Q: The target is a YraN family protein from Acinetobacter.

Target sequence: MMWDTKKIGLWGEATALSYLEQNGFKRLQTRYCSRYGEIDLIVEGNGTILFVEVKVRRSLRYGNASESITITKQRKIIKTAYVFLQEYPVYESYDLRFDAICIQIKQQVAKPILQDFSLLNYDLEWIQDAFNLDEV

Starting nanobody, numbered sequentially along the chain: QVQLVESGGGLVQAEGSLRLSCLVSGDIYILLYVGWYRQAPGKQREFVARIVVDDNKKYADSVRGRFTISKDNSKKTLYLQMGSLQPEDTAVYYCRLRGTRAYWGQGTQVTVSS

Predicted complex (target, then binder):
Amino acid sequence: MMWDTKKIGLWGEATALSYLEQNGFKRLQTRYCSRYGEIDLIVEGNGTILFVEVKVRRSLRYGNASESITITKQRKIIKTAYVFLQEYPVYESYDLRFDAICIQIKQQVAKPILQDFSLLNYDLEWIQDAFNLDEV
Amino acid sequence: QVQLVESGGGLVQAEGSLRLSCLVSGDIYILLYVGWYRQAPGKQREFVARIVVDDNKKYADSVRGRFTISKDNSKKTLYLQMGSLQPEDTAVYYCRLRGTRAYWGQGTQVTVSS
Repeated sequence: MMWDTKKIGLWGEATALSYLEQNGFKRLQTRYCSRYGEIDLIVEGNGTILFVEVKVRRSLRYGNASESITITKQRKIIKTAYVFLQEYPVYESYDLRFDAICIQIKQQVAKPILQDFSLLNYDLEWIQDAFNLDEV
Repeated sequence: QVQLVESGGGLVQAEGSLRLSCLVSGDIYILLYVGWYRQAPGKQREFVARIVVDDNKKYADSVRGRFTISKDNSKKTLYLQMGSLQPEDTAVYYCRLRGTRAYWGQGTQVTVSS
């Protein structure tokens, strides 16, 4: 009720990006758009580009957020990743990987004036190779 | 695993035509980022033509208007139709598929005599 869906999404993306940066990846783009779709985060490290879908779950009824990337969504992400490679040819030699980061908020009890997202309790799951480009 | 096999090269006289084919094998159903490169003796490999996603085609300036790239997803085959061939088109032509990494074919020789 007091949670702005847009603000929670922004917090989730920032949280996921910070996690990836702590794991040695560097930000290339956030919310990269093409006519096919959008990629939440694009980061690079060790000759690899990660195209990352970020999902934030606020409900405690479902523990598995990682299984929701449909084949249709996967194809939109892949097409958008190829638009990115056309725009930034310096990355032509990089390996490509498609990951998901799922963030489960643990504080379901109403916090009607929670203005500081840094106080949220959450679990973060990084799913590497959530789907494989060579099997599309 | 992804493998690419080029065919259709050969010797042709100037102003002639050739059609190259590249058969892609593996668990790929749609060719989304595929292209042709060429390498003449003593030169660096250079871009010729590329298709990205839904028929977004790009050509090197030196071949634009003379070469046509196309694909057939049901046959998993990439094509290069080469027309108005000139001796400077002589090279080994390579097929490239961009998947998780770049995959290359072995190349097919095209020789254009004057």

All structures and binding outcomes here are computed by a model, not measured.

Would you keep a variant with Y29V, V53Y and T100I, or drop it?

A: Drop it; predicted binding suffers badly, and no reliable pose emerges. In the starting design, our reference, Tyr29 makes a backbone hydrogen bond with target Val136, and Val53 rests against target Tyr36, Lys79 and Tyr82. Binder Thr100 hydrogen-bonds to target Leu96 and Asp134. Isoleucine lacks its hydroxyl, which may matter, but the three substitutions can't be separated.

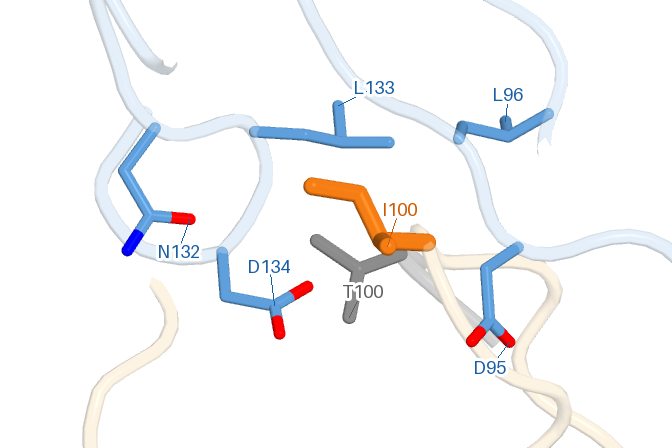
T100I laid onto the reference pose near target Leu96 and Asp134, with the old side chain gray, the new one orange and target residues blue. In every panel, a dashed line is a polar contact in that particular model; the text counts only contacts that most of the models share.

Q: Suppose Y33I, V52L, D54N and R96E were present. Would the nanobody become a poorer binder?

A: Yes, a far poorer one in the prediction, with no dependable placement. In the reference, binder Tyr33 and Arg96 both engage target Glu92, while binder Asp54 pairs with target Lys79. Removing those interactions and putting a negative charge near Glu92 plausibly undermines the site.

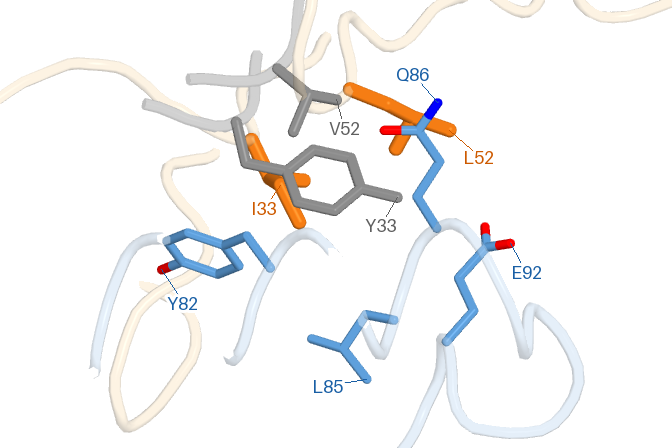
Y33I and V52L with target Tyr82, Leu85, Gln86 and Glu92.

Q: I need a binder at least as good as the reference. Does Y33F with R98F and Y103R clear that bar?

A: No, it is predicted to fall far short, and its pose is uncertain. The reference's Arg98, in CDR3, lies against target Leu85 and Leu96 and hydrogen-bonds to the backbone of target Glu92 and Tyr94. A phenylalanine ring can't make those bonds. The hydroxyls of binder Tyr33 and Tyr103, partners of target Glu92 and Asp134, disappear too.

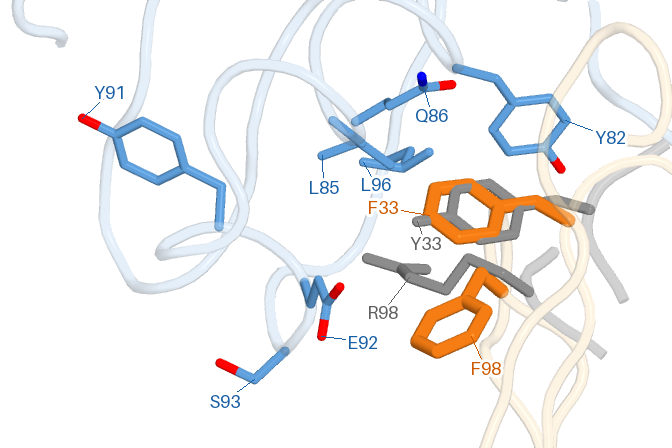
R98F and Y33F with target Tyr82, Leu85, Glu92 and Leu96.

Q: Would D54P with N56I make a stronger or a weaker candidate?

A: Neither; the model finds it about equivalent. In CDR2, Pro54 gives up the salt bridge to target Lys79, and Ile56 loses a faint contact with target Gln86. Binder Tyr29 gains packing on target Arg75. That salt bridge seems dispensable.

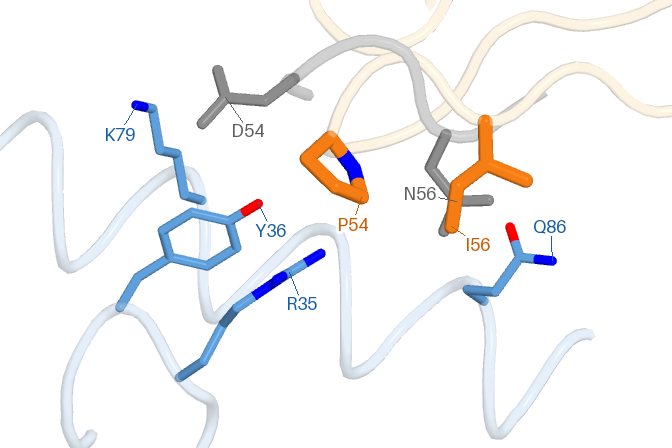
D54P and N56I with target Arg35, Tyr36, Lys79 and Gln86.

Q: Keep or drop V53W with N56Y?

A: Drop it; modelled binding suffers. Binder Trp53 touches the same target residues as valine, and Tyr56 finds no lasting partner. Binder Asp54 switches from target Lys79 to Arg35 and Tyr36, while binder Tyr29 loses its backbone bond and Val52 its packing on target Gln86. The bulky rings may shift the fit without adding much.

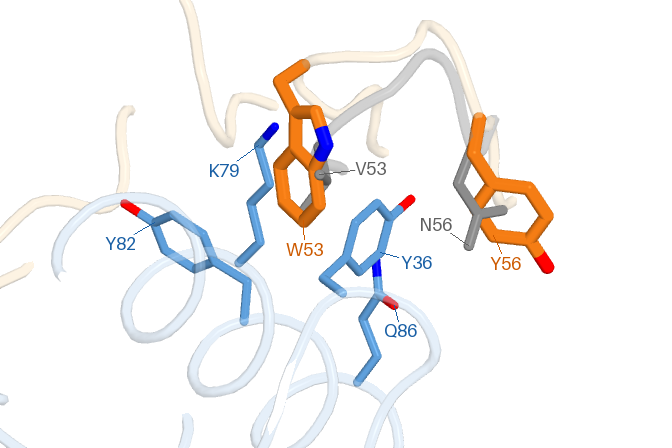
V53W and N56Y with target Tyr36, Lys79, Tyr82 and Gln86.

Q: Would adding Y29R, N56S, G99R and T100Q make it a poorer binder?

A: No, it is predicted to be about as good as before. Where glycine only grazed the target, binder Arg99 packs on target Leu133 and forms a salt bridge with Asp134. Binder Gln100 keeps the backbone bond to target Leu96 and reaches Phe98, Asn132 and Leu133. Losses may offset this: binder positions 28 and 100 leave target Asp134, and Arg29 holds nothing steadily.

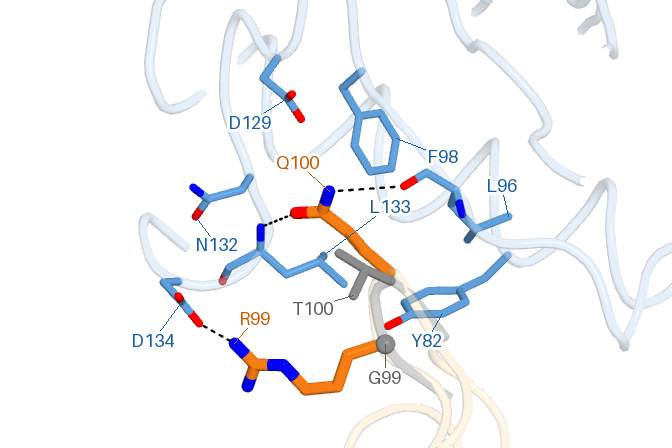
T100Q and G99R with target Leu96, Phe98, Leu133 and Asp134.

Q: Does Y29F with V52L and T100Q at least match the reference?

A: No, it falls far short in the model, with no trustworthy pose. Gln100 was just tolerated alongside Arg99, so its effect may depend on its neighbors. Phe29 and Leu52 also alter binder residues that touched target Val136 and Gln86. The contacts don't reveal the cause.

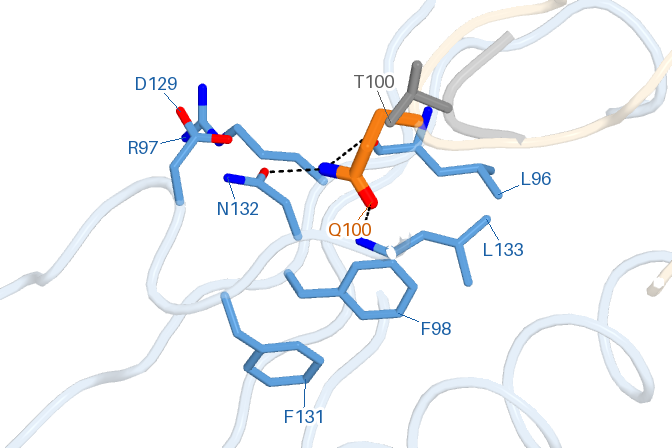
T100Q with target Leu96, Phe98, Asn132 and Leu133.

Q: Is L32W with V52L a stronger or a weaker candidate?

A: Neither; it seems equivalent in the prediction. In CDR1, Leu32 packed only on target Tyr82, whereas tryptophan also spreads over Arg75, Ile78, Lys79 and Val136. However, binder Tyr33 loses its hydrogen bond to target Glu92, and Leu52 scarcely reaches target Gln86. The broader contact may merely compensate.

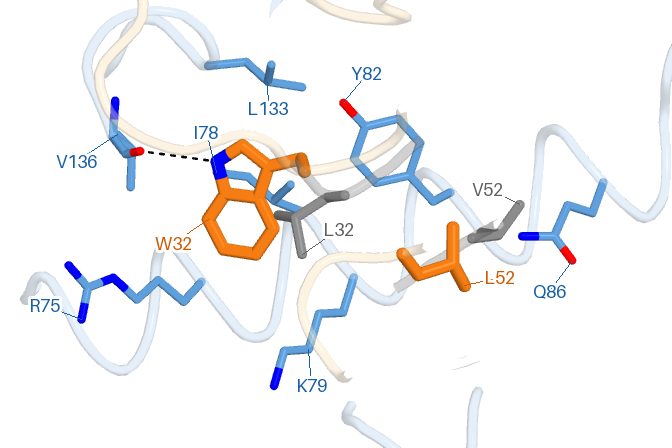
L32W and V52L with target Arg75, Ile78, Tyr82 and Gln86.

Q: Would you keep G99K with T100R?

A: Keep it; predicted binding improves, and this becomes the reference. Binder Lys99 packs on target Leu133 and Asp134 and forms a salt bridge with the latter. Binder Arg100 trades threonine's hydrogen bonds for a salt bridge with target Asp129. Positive charges plausibly suit this acidic patch, though neither earns the credit alone. In CDR2, Arg50 and Asp54 gain hydrogen bonds to target Gln86 and Tyr36.

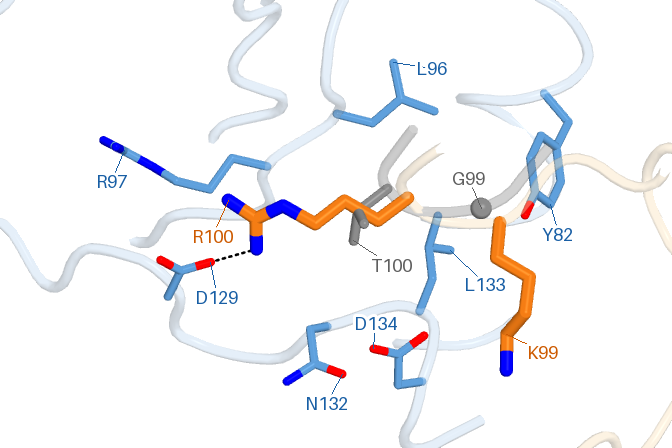
T100R and G99K with target Asp129, Leu133 and Asp134.

Q: Suppose Y29V, V53N, N56F and R100L were added. Would it bind more poorly?

A: No, about as well, the model says. Binder Leu100 gives up target Asp129 but restores the backbone bond to target Leu96 and packs on Leu96, Phe98 and Leu133. Binder Val29 still touches target Val136, Asn53 adds a bond to the target Lys79 backbone, and Phe56 loses one to target Tyr36. Position 100 apparently needn't be positive.

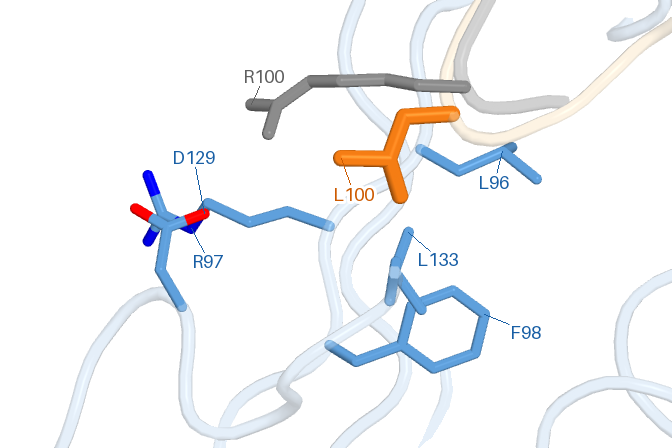
R100L with target Leu96, Phe98, Asp129 and Leu133.

Q: Does Y29K with I30M and R100E clear the bar set by the reference?

A: Yes, it is predicted to surpass it, and becomes the new reference. Binder Lys29 packs on target Glu135 instead of Val136, which Met30 now brushes. Binder Glu100 exchanges the Asp129 salt bridge for the backbone bond to target Leu96. Lysine may suit the target's acidic tail, but these modest contacts don't fully explain the gain.

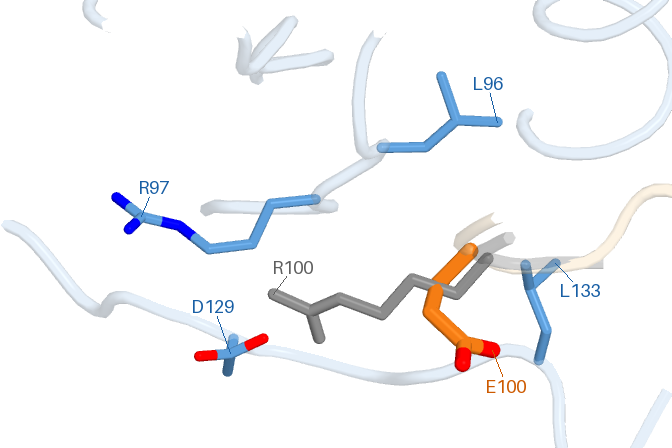
R100E with target Leu96, Arg97, Asp129 and Leu133.

Q: Would K29R, R50L, D54L and K99I give a stronger or a weaker candidate?

A: Much weaker, by prediction, with no credible pose. Isoleucine can't reproduce binder Lys99's salt bridge to target Asp134. The leucines also replace charged CDR2 residues near target Gln86, Glu92 and Tyr36. The combined loss of polar groups may be responsible.

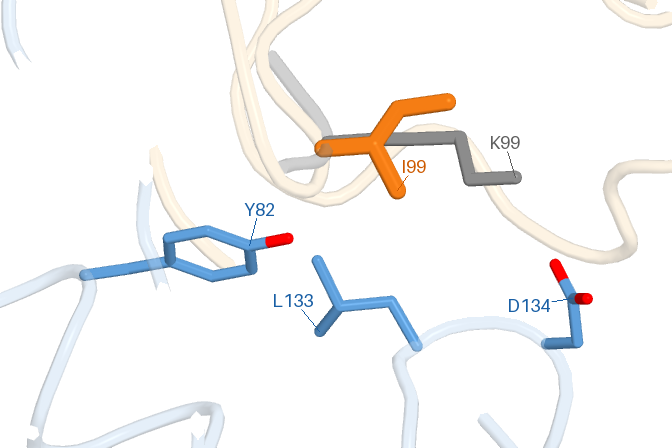
K99I with target Tyr82, Leu133 and Asp134.

Q: Keep or drop Y33T, V53L, D54L and R98Y?

A: Drop it; computed binding suffers severely, and the pose is unresolved. The reference's Tyr33 covers target Tyr82, Leu85, Gln86 and Glu92, a span threonine is probably too short for. Tyrosine at binder position 98 is also unlikely to mimic arginine's bonds to the target backbone.

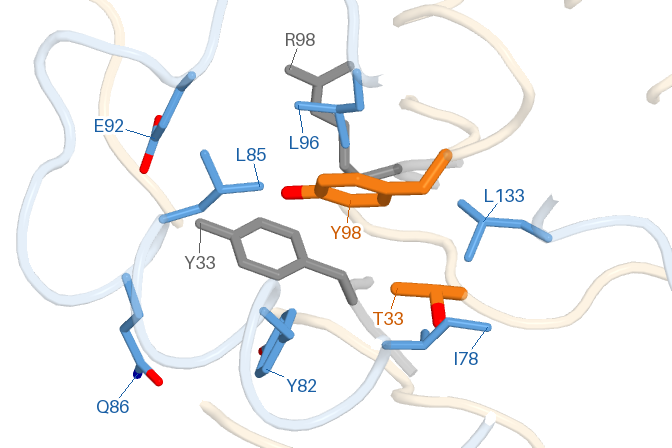
R98Y and Y33T with target Tyr82, Leu85, Glu92 and Leu96.

Q: Would Y33F with E100V make it a poorer binder?

A: Yes, it is expected to be far poorer. Binder Phe33 still packs on target Tyr82 and Leu85, but loses Gln86 and the hydrogen bond to Glu92. Binder Val100 touches target Leu133 but loses the backbone bond to Leu96. Either loss could matter, and a new salt bridge from binder Arg50 to target Glu92 doesn't rescue the variant.

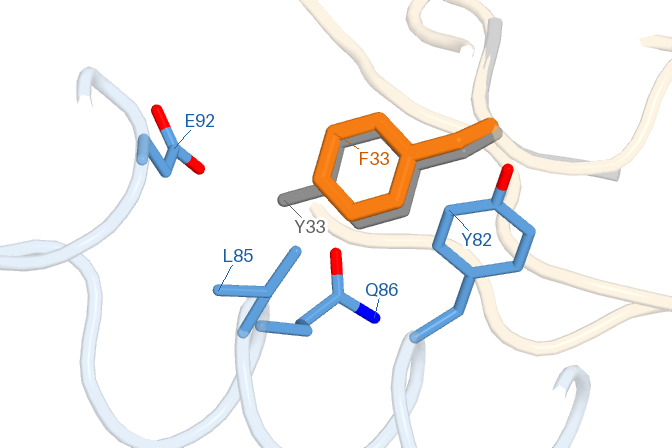
Y33F with target Tyr82, Leu85, Gln86 and Glu92.

Q: Is Y33V with R50S and D54G at least as good as the reference?

A: No, it is predicted to fall far short. Binder Val33 retains only target Tyr82, Ser50 has no stable contact, and Gly54 makes a backbone bond to target Tyr36. Every variant replacing binder Tyr33 has fared much worse, suggesting that its ring and hydroxyl matter, although other substitutions always accompany it.

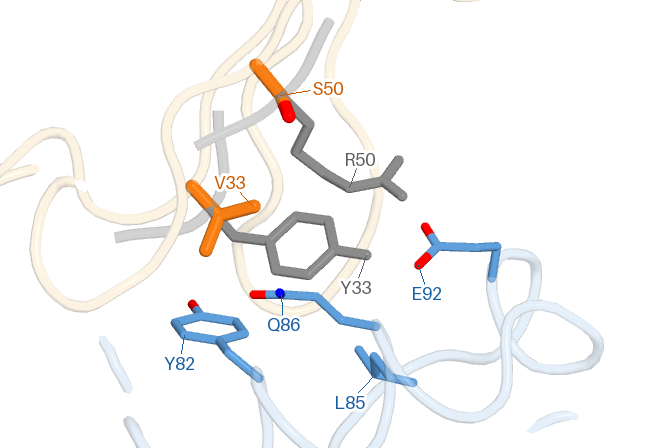
Y33V and R50S with target Tyr82, Leu85, Gln86 and Glu92.

Q: Stronger or weaker with V52I and N56S?

A: Weaker, according to the model. Binder Ile52 shifts from target Tyr82 to Val83 while keeping Gln86, and Ser56 gains a hydrogen bond to that glutamine. Elsewhere, binder Lys29 leaves target Glu135 and binder Arg98 leaves target Leu85. The lost packing may outweigh the new bond.

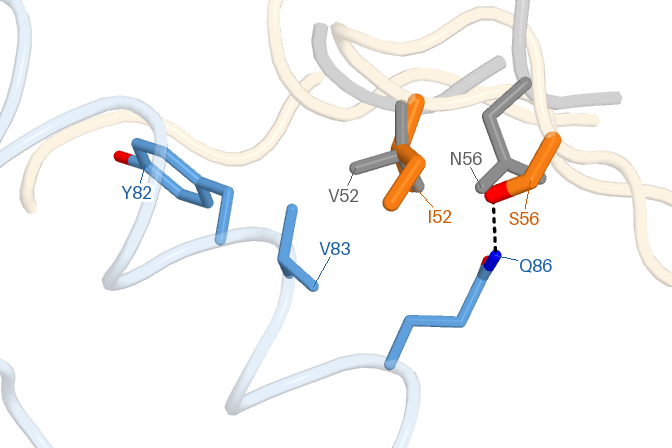
V52I and N56S with target Tyr82, Val83 and Gln86.

Q: Would you keep L32G with E100Y?

A: Drop it; predicted binding suffers greatly. Binder Tyr100 keeps the backbone bond to target Leu96 and adds packing on Leu133, but Gly32 hardly reaches target Tyr82. Losing leucine's cover of that ring, and perhaps loosening CDR1, is the likelier cause, though it isn't isolated.

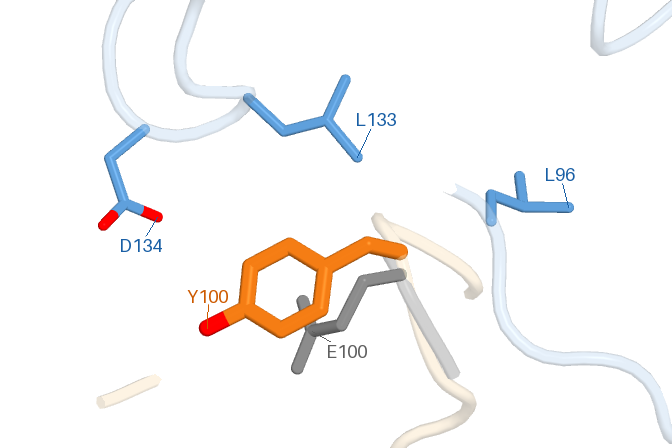
E100Y with target Leu96, Leu133 and Asp134.

Q: Suppose L31F, V52I, D55G and K58Q were present. Would it be a poorer binder?

A: No, a better one in the prediction, so all four carry forward. The new residues touch little: Ile52 packs on target Tyr82, Phe31 and Gln58 skim target Leu133 and Tyr82, and Gly55 has no steady partner. However, binder Met30 now packs on target Ile78 and Leu133, and binder Val53 moves from target Tyr36 to Tyr82. The benefit may come from reseating the loops. Ile52 also appeared in a weaker variant, so it can't be credited alone.

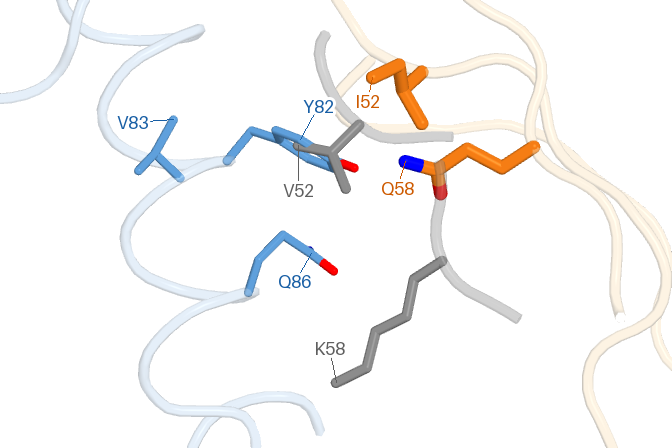
V52I and K58Q with target Tyr82, Val83 and Gln86.

Q: Which design is best overall?

A: That one, which is predicted to bind far better than the start, with a confidently modelled interface. It carries Y29K, I30M, L31F, V52I, D55G, K58Q, G99K and T100E.

Final sequence: QVQLVESGGGLVQAEGSLRLSCLVSGDIKMFLYVGWYRQAPGKQREFVARIIVDGNKQYADSVRGRFTISKDNSKKTLYLQMGSLQPEDTAVYYCRLRKERAYWGQGTQVTVSS

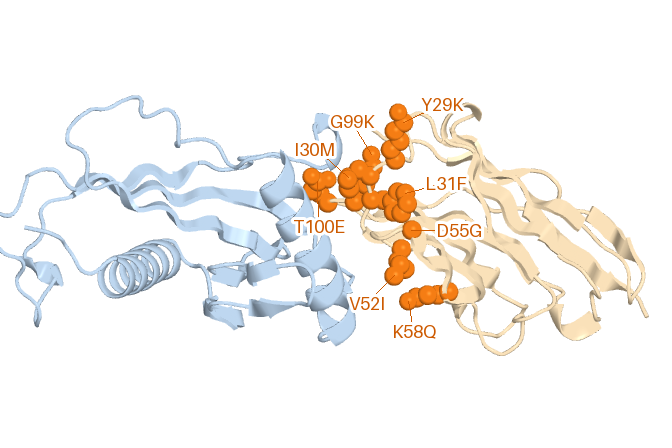
The final complex, with the target pale blue, the binder pale orange and side chains that differ from the start as orange spheres.

Q: What does this target want from a binder?

A: The predictions favor hydrophobic cover for target Tyr82, supplied by binder Leu32, Tyr33, Ile52 and Val53, with Met30 reaching the nearby Ile78 and Leu133. They favor hydrogen-bond donors and positive charge around target Glu92, from binder Tyr33, Arg96 and Arg98. Binder Lys99 suits target Leu133 and Asp134, offering both a nonpolar stem and a charged tip.

Binder position 100 accepts varied side chains, usually with a backbone bond to target Leu96. Binder Asp54 pairs with target Arg35 and Tyr36 in the final model, but seems less essential.

The predictions argue against replacing binder Tyr33 or Arg98, reversing the charge at 96, shrinking 32 to glycine, or putting large rings at 53 and 56 together. Since substitutions always come in groups, these preferences remain inferences.